# Mutating an antibody Fv against a PadR-family protein

Our target is a transcription regulator PadR N-terminal domain-containing protein: MQQLGRIGRATVDVLTVLLDSDQPRWGLEIIKLTGRPSGSVYPLLDRLEQAGWATSSWDDASDRRGPRRRMYRLTAEGATEARRVCARAAERSPSWRPSSSQVAQ

Our starting antibody Fv is: VH: QVQLVQSGAEVKKPGSSVKVSCKASGYSFSFDVIHWVRQAPGQGLEWMGEIILIRGYTDYNQRFKGRVTITADESTSTAYMELSSLRSEDTAVYYCARPDFSSGLGFLIWGQGTLVTVSS VL: DIVMTQTPLSLSVTPGQPASISCRSSQSLLFDDGYYLLHWYLQKPGQSPQLLIYEASNRASGVPDRFSGSGSGTDFTLKISRVEAEDVGVYYCMQSLDTPYTFGQGTKLEIK

Co-folded model of the target and the binder:
């Protein structure tokens, strides 16, 4: 698993959402729960996956109509590091909220 | 089973405020989004705003900006919607609702509704 | 804001006959490359709304298969293949693509 270098607030928000459930999350769910636009969230998910922090899979076991959803989860190593990263961010900003990009709309 | 139970009906005077509660059970409240929707008598549904509980982020319909405040208390699994400077046209049934993320943010679970009557 | 327009605003249907309700949005409800964030609700008299159809064409759990949804882009349809007495109420479409989330005006369904 590769280190990510500098970890911004958007990455912390995505990691927090992925840590919050042991079930894979659809991209729409991550976008909604972080309050961040898809144009920010998808590149972060791609970077996390390329660095070995996250994996994705397709939801094939469904009678739902429409295209398959790409589901994301943290790897075991990614979850360990994500907890460390998110704990450090909470120490600096105890009542932290997601970035205000959604609020600016 | 997930349920949303709202506070009881209220009668208010114009110019006052009302605070409606929405208690969640069956799941951790801190991992959820709560929406507020109102319905004036004989009228359609109108989205008022939301709170994303994991982050405490709120988003409001501009029609209500400045009069609506949505909050939550994770220790009691309860969301609140406060509407200030009440007018007679604010007479409505107020609903809280929870989305289902597997259904594209469709509102799967609804509270029973709270009638707020604003009479002069 | 995304404007949602339902037609008709009321229906009177003989039991056992089909019904069809149209919902049109002021802009495409496409999310990514294939997901339409359009949902249908039924509000029975004196009750809270209940989710019938999600993502244009998927029935919510417990919804009878006489209910079906279709459509894409800006044009969506809810169909009831054989109307029953328990189907009376007001039907709403809603978009969840952008805030504020918006509903159609509602379609009241009554039994003749």
């Amino acid at each position: 698993m590769q280190q990510l270098g500098r970890i911004g607030r958007a990455t912390v928000d995505v990691l927090t959402v992925l840590l919050d459930s042991d079930q894979p999350r659809w991209g729409l769910e991550i976008i909604k729960l972080t309050g961040r636009p898809s144009g920010s969230v998808y590149p972060l998910l791609d970077r996390l996956e390329q660095a070995g922090w996250a994996t994705s899979s397709w939801d094939d076991a469904s009678d739902r109509r429409g295209p398959r959803r790409r589901m994301y989860r943290l790897t075991a190593e990614g979850a360990t590091e994500a907890r460390r990263v998110c704990a450090r961010a909470a120490e600096r900003s105890p009542s932290w909220r997601p970035s205000s990009s959604q609020v600016a709309q | 089973q997930v349920q949303l139970v709202q506070s009881g009906a209220e009668v208010k005077k114009p110019g006052s405020s009302v605070k409606v509660s929405c208690k969640a059970s069956g799941y951790s409240f801190s991992f959820d989004v709560i929406h507020w929707v109102r319905q004036a008598p004989g009228q359609g549904l109108e989205w008022m705003g939301e709170i994303i509980l994991i982050r405490g982020y709120t988003d409001y319909n501009q029609r209500f900006k400045g009069r609506v405040t949505i909050t939550a208390d994770e220790s009691t699994s309860t969301a609140y919607m406060e509407l200030s400077s009440l007018r007679s046209e604010d007479t409505a049934v107020y609903y809280c609702a929870r989305p289902d993320f597997s259904s594209g943010l469709g509102f799967l679970i609804w509270g029973q509704g709270t009638l707020v009557t604003v009479s002069s | 804001d995304i404007v949602m327009t339902q037609t008709p605003l009321s229906l009177s249907v003989t039991p056992g006959q089909p019904a069809s309700i149209s919902c049109r949005s002021s802009q495409s409800l496409l999310f990514d490359d294939g997901y339409y964030l359009l949902h249908w609700y039924l509000q029975k008299p004196g009750q809270s709304p209940q989710l019938l159809i999600y993502e244009a064409s998927n029935r919510a759990s417990g919804v009878p298969d006489r209910f079906s949804g279709s459509g894409s882009g800006t044009d969506f349809t809810l169909k009831i293949s054989r109307v029953e007495a328990e189907d009376v109420g007001v039907y709403y479409c809603m978009q969840s693509l952008d805030t504020p989330y918006t509903f159609g005006q509602g379609t009241k369904l009554e039994i003749k």

All the structures and binding effects here come from computation, and none is measured. Antibody residues carry HC or LC for heavy or light chain, and unprefixed residues belong to the target. Numbering is sequential along each chain.

Let's look at the site. In the middle is a helical stretch bearing L28, E29, K32 and L33, which faces HC CDR3 and its neighbors. HC CDR2 reaches toward D13 and D20, while the light chain meets W26, Y42 and an arginine-rich loop running from R64 to R69. Each mutant is built on the running best and compared with it, beginning with the starting Fv.

1. We begin with HC R55->F, in CDR2, where the arginine forms a salt bridge with D13. The mutant performs about the same in silico and is not kept. The ring lies against D13, T16, V17, L33 and T34, and the antibody shifts. Broader packing seems to offset the lost charge pair.

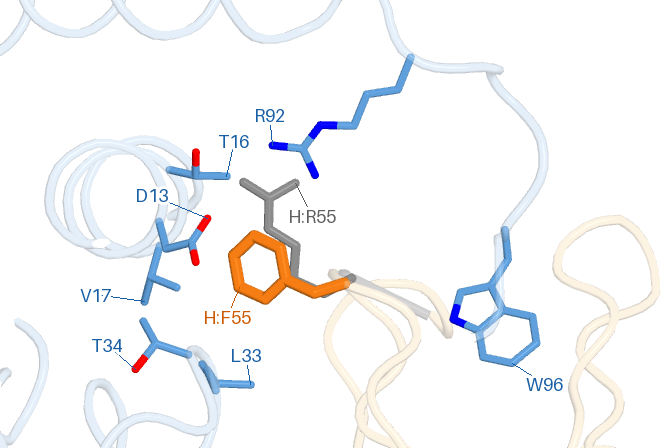
HC R55->F beside D13, T16, V17, L33 and T34, with the old side chain gray, the new one orange and target residues blue. Throughout, dashed lines are the polar contacts of just the one model drawn; some don't hold up in repeat predictions, and the text doesn't count them.

2. LC L37->V shortens a CDR1 leucine that rests on L28. This is expected to be a weaker binder. Valine makes no lasting contact, the antibody moves, and the salt bridge from HC E50 to K32 is lost. Leucine's reach probably helps seat the central helix.

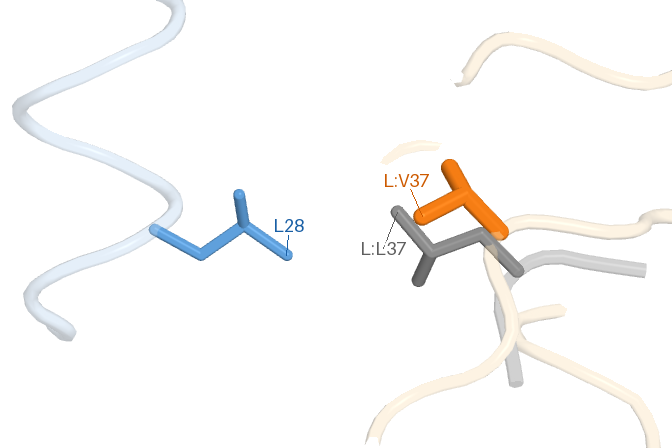
LC L37->V beside L28.

3. HC S102->R changes a CDR3 serine whose backbone hydrogen-bonds to R69. By the score it is a tie, so serine stays. Arginine keeps that bond, adds another to the backbone of P24 and pairs with E29. It also puts a positive charge near R69, which may cancel the gains.

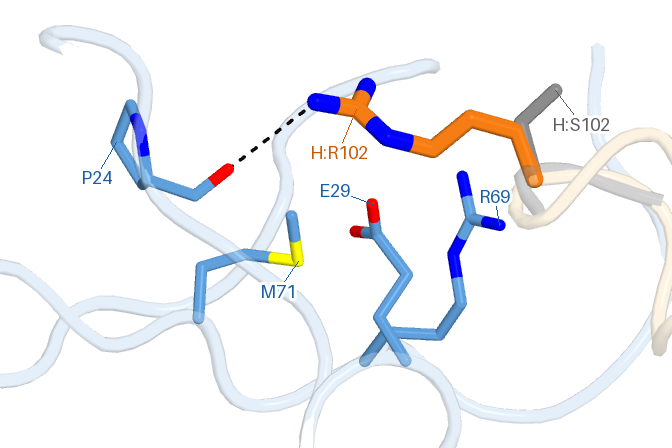
HC S102->R with P24, E29, R69 and M71.

4. HC F31->R replaces a CDR1 ring that only grazes D20. Predicted binding is about unchanged, and we keep phenylalanine. Arginine now lies against D20 and forms a salt bridge, but such a pair may barely repay the cost of shedding water.

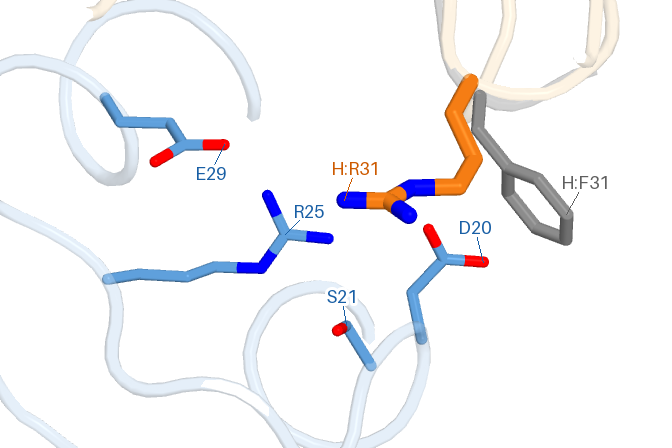
HC F31->R with D20, S21, R25 and E29.

5. HC L105->I swaps in an isomer for the CDR3 leucine touching L28 and K32. The mutant underperforms by a wide margin in silico. Its placement on the target is too uncertain for us to read contacts. Perhaps branching next to the backbone disturbs the loop or its fit against the helix.

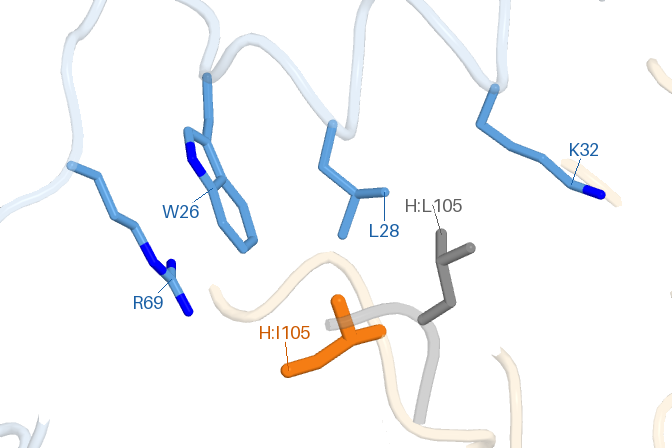
HC L105->I, overlaid on the earlier design's pose, with W26, L28, K32 and R69.

6. LC D32->F alters a CDR1 aspartate that touches Y42 and hydrogen-bonds to it. The result is level by the score and is not carried forward. Phenylalanine still meets Y42, so aromatic contact may stand in for the hydrogen bond.

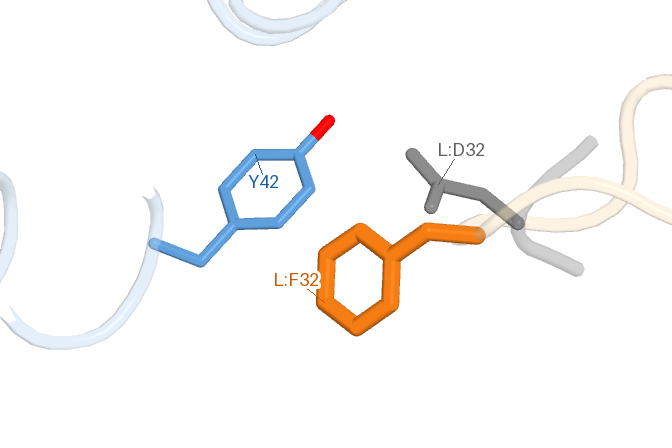
LC D32->F beside Y42.

7. Now take HC F101->I + LC S57->V. The CDR3 ring spans E29, K32 and L33, while the CDR2 serine just brushes R65. The pair is inferior by the score. Valine settles against R65, but isoleucine reaches only E29, and the antibody shifts. Reduced coverage of the helix is a plausible cause, though we cannot separate the two mutations.

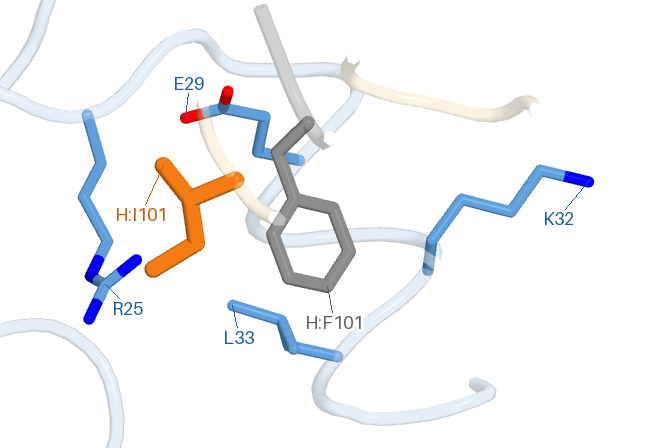
HC F101->I with R25, E29, K32 and L33.

8. HC R55->W returns to the arginine paired with D13. This mutant underperforms in silico. Tryptophan touches T16 and makes backbone-mediated hydrogen bonds with L33 and R97. It may be too bulky to lie where phenylalanine does, giving up the salt bridge without equally broad packing.

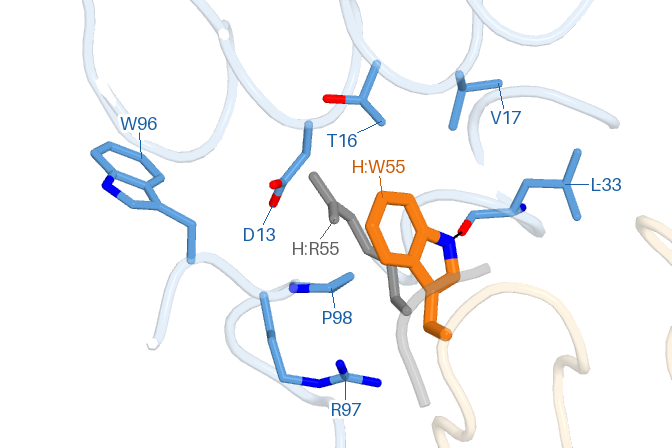
HC R55->W with D13, T16, L33 and R97.

9. HC L105->K + LC T99->A changes both CDR3 loops: the leucine sits on L28 and K32, and the threonine skims K32. We expect a far weaker binder. Lysine retains only L28, alanine has no stable partner, and the antibody moves, losing packing on I31 and Y42. A positive charge probably suits the neighborhood of K32 poorly, although the alanine may contribute too.

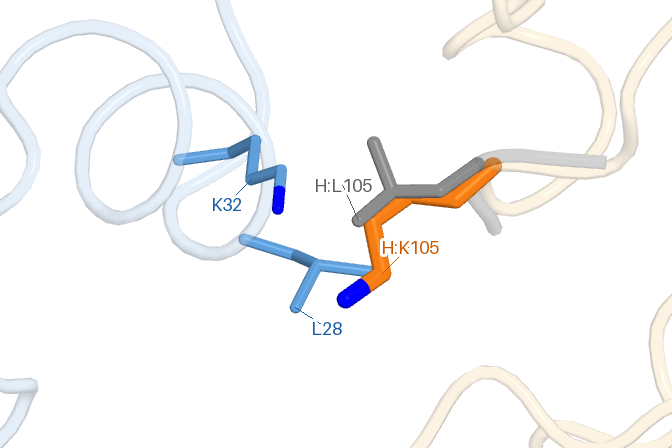
HC L105->K with L28 and K32.

10. LC E55->G removes a CDR2 glutamate that bridges to R64 and R69. The mutant is comparable in silico, and glutamate remains. Glycine holds no contact, so these salt bridges, perhaps well exposed to water, appear to add little net benefit.

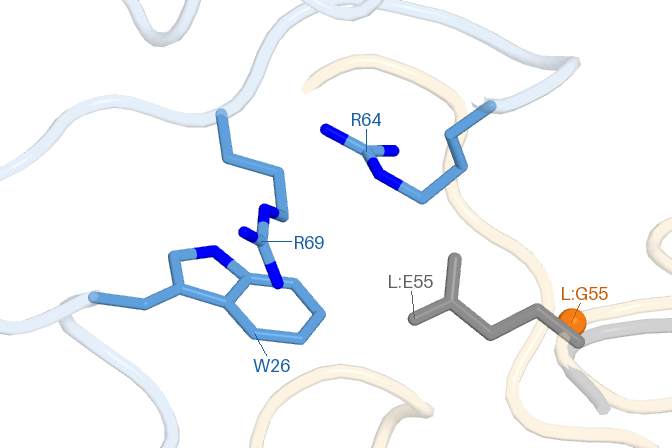
LC E55->G with W26, R64 and R69.

11. In LC G34->V + LC Y54->R, the CDR1 glycine lightly touches P67 and the framework tyrosine leans on R64. The pair is greatly inferior by the score. Valine gains contact with P67, but arginine finds no steady partner. Either a positive charge facing the basic loop or the loss of glycine's flexibility could be responsible.

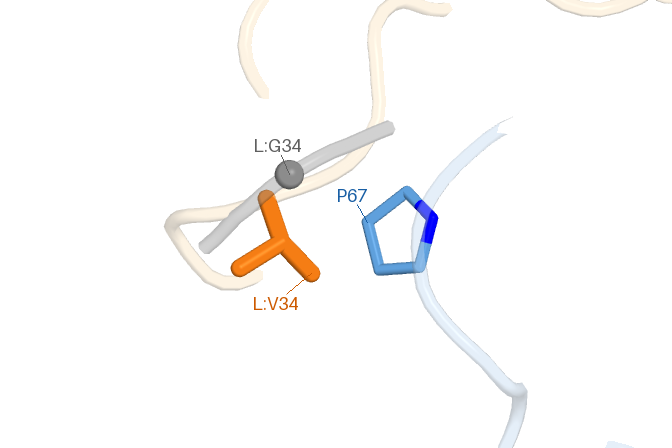
LC G34->V beside P67.

12. HC Y57->K + LC D33->G changes a heavy CDR2 residue and a light CDR1 residue, neither in sustained contact with the target. The mutant outperforms in silico and becomes the running best. Lysine only grazes G35, glycine has no steady contact, and HC I54 trades D20 for T16. These contacts do not explain the gain, and neither mutation can take sole credit.

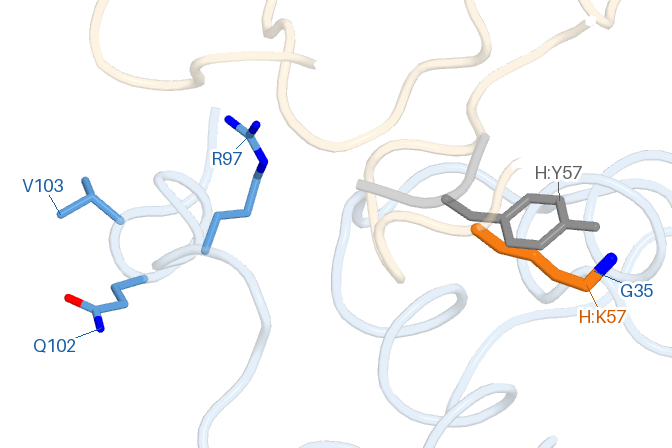
HC Y57->K with G35, R97, Q102 and V103.

13. On that new background, HC S28->G trims a CDR1 serine with no regular target partner. Predicted binding holds level, so serine stays. Glycine makes no lasting contact either, as we might expect outside the interface.

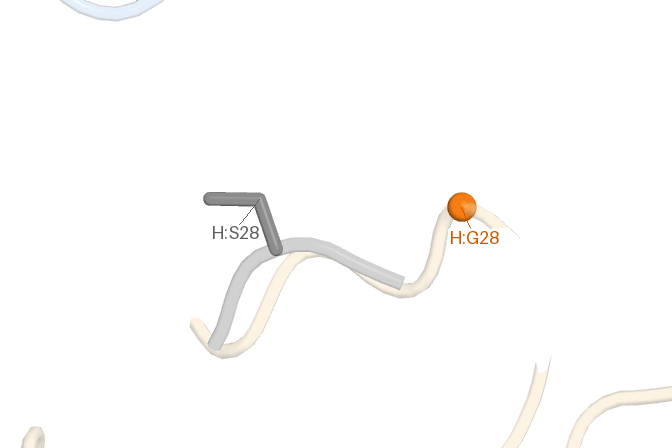
HC S28->G, with the old binder overlaid on the new pose and no target residue near enough to draw.

14. HC E50->W replaces the CDR2 glutamate that pairs with K32. This is expected to be a much weaker binder. Tryptophan does not engage the target, and HC V33 also loses its hold on K32. New contacts elsewhere apparently cannot make up for depriving this central lysine of its countercharge.

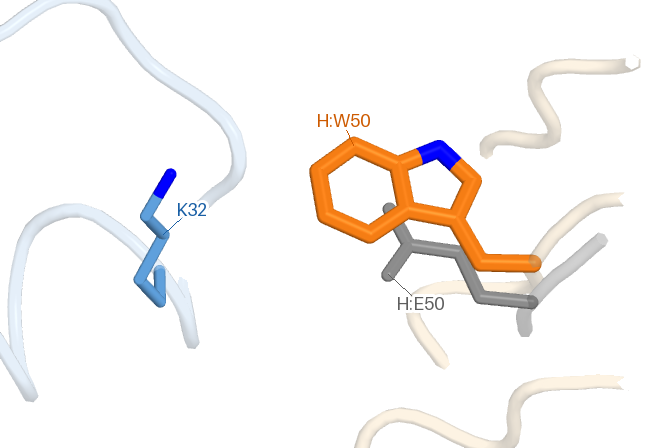
HC E50->W beside K32.

15. HC R55->F comes up again. In the running best, arginine pairs with D13, touches T34 and hydrogen-bonds to its backbone, and lies near the like-charged R36. The mutant is superior by the score and is carried forward. Phenylalanine covers D13, T16, V17, L33 and T34, as in the first mutant. Relief of repulsion from R36 may explain why the same mutation helps on this background.

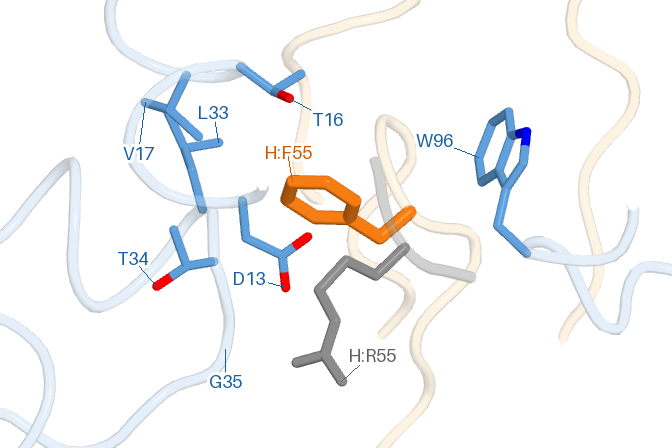
HC R55->F with D13, T16, V17, L33, T34 and G35.

16. HC F101->L changes the ring lying across E29, K32 and L33, this time alone. The mutant underperforms the running best in silico. Leucine makes only a backbone hydrogen bond to R69, the antibody shifts, and HC E50 parts from K32. Together with the isoleucine mutant, this suggests that the position needs a broad, flat side chain as well as a hydrophobic one.

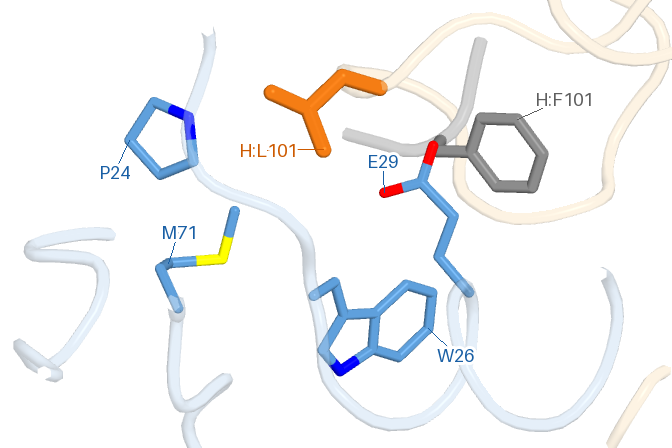
HC F101->L, with the old binder overlaid on the new pose, near P24, W26, E29 and M71.

17. HC P99->L replaces a CDR3 proline that has no persistent target contact. It is expected to be a stronger binder and becomes the running best. Leucine reaches K32, while HC V33 releases that residue and LC F31 loses W26. Leucine probably covers the lysine's hydrocarbon stem better, though removing proline may also relax the loop.

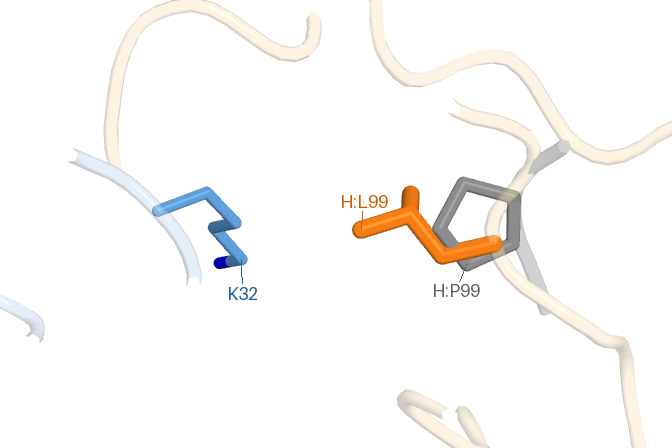
HC P99->L beside K32.

18. HC I52->A shrinks a CDR2 isoleucine resting on L33. The mutant is inferior by the score, and isoleucine stays. Alanine scarcely reaches L33, and although HC I54 picks up that contact, it apparently cannot replace the lost hydrophobic packing.

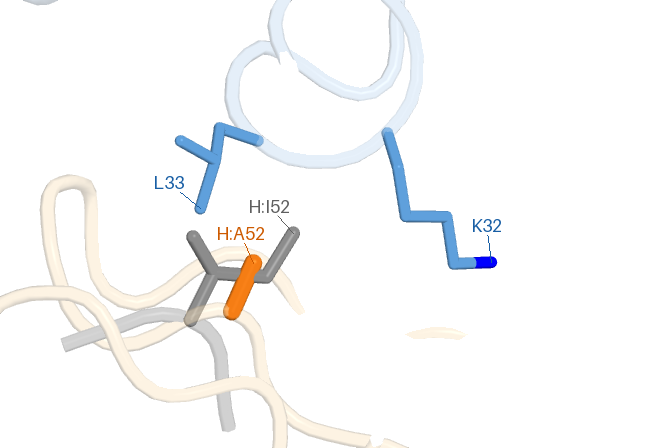
HC I52->A with K32 and L33.

The best design overall carries HC R55->F + HC Y57->K + HC P99->L + LC D33->G. It far outperforms the starting Fv in silico, and its interface is predicted with confidence.

Its sequence is: VH: QVQLVQSGAEVKKPGSSVKVSCKASGYSFSFDVIHWVRQAPGQGLEWMGEIILIFGKTDYNQRFKGRVTITADESTSTAYMELSSLRSEDTAVYYCARLDFSSGLGFLIWGQGTLVTVSS VL: DIVMTQTPLSLSVTPGQPASISCRSSQSLLFDGGYYLLHWYLQKPGQSPQLLIYEASNRASGVPDRFSGSGSGTDFTLKISRVEAEDVGVYYCMQSLDTPYTFGQGTKLEIK

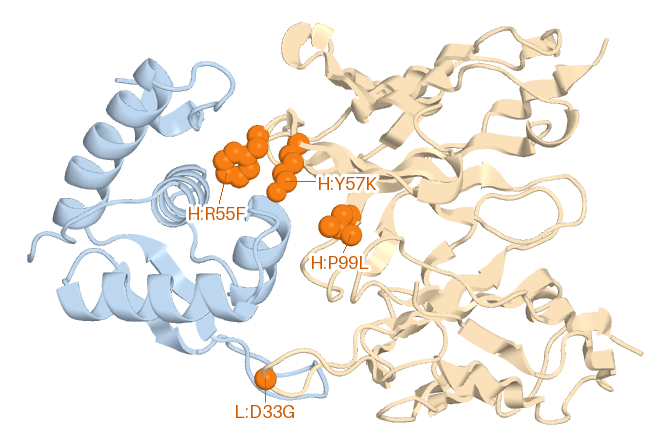
The whole final complex, with the target pale blue, the binder pale orange and side chains that differ from the start as orange spheres.

So what does this target want? The predictions favor a close fit around the helix from L28 to L33. K32 is best met by an acid at HC 50, with leucines at HC 99 and HC 105 and phenylalanine at HC 101 packed around it. On either side, they favor full-length hydrophobic side chains: leucine at LC 37 for L28 and isoleucine at HC 52 for L33. Phenylalanine at HC 55 suits the patch around T16 and V17, once HC K57 and LC G33 are present.

The predictions argue against shortening or reshaping those central side chains, against tryptophan at HC 50 or HC 55, and, more tentatively, against positive charges facing K32 or R64. Adding or removing salt bridges at HC 31, HC 102 or LC 55 makes little computed difference, so what they favor is keeping the charge pair at K32 and improving the nonpolar fit around it.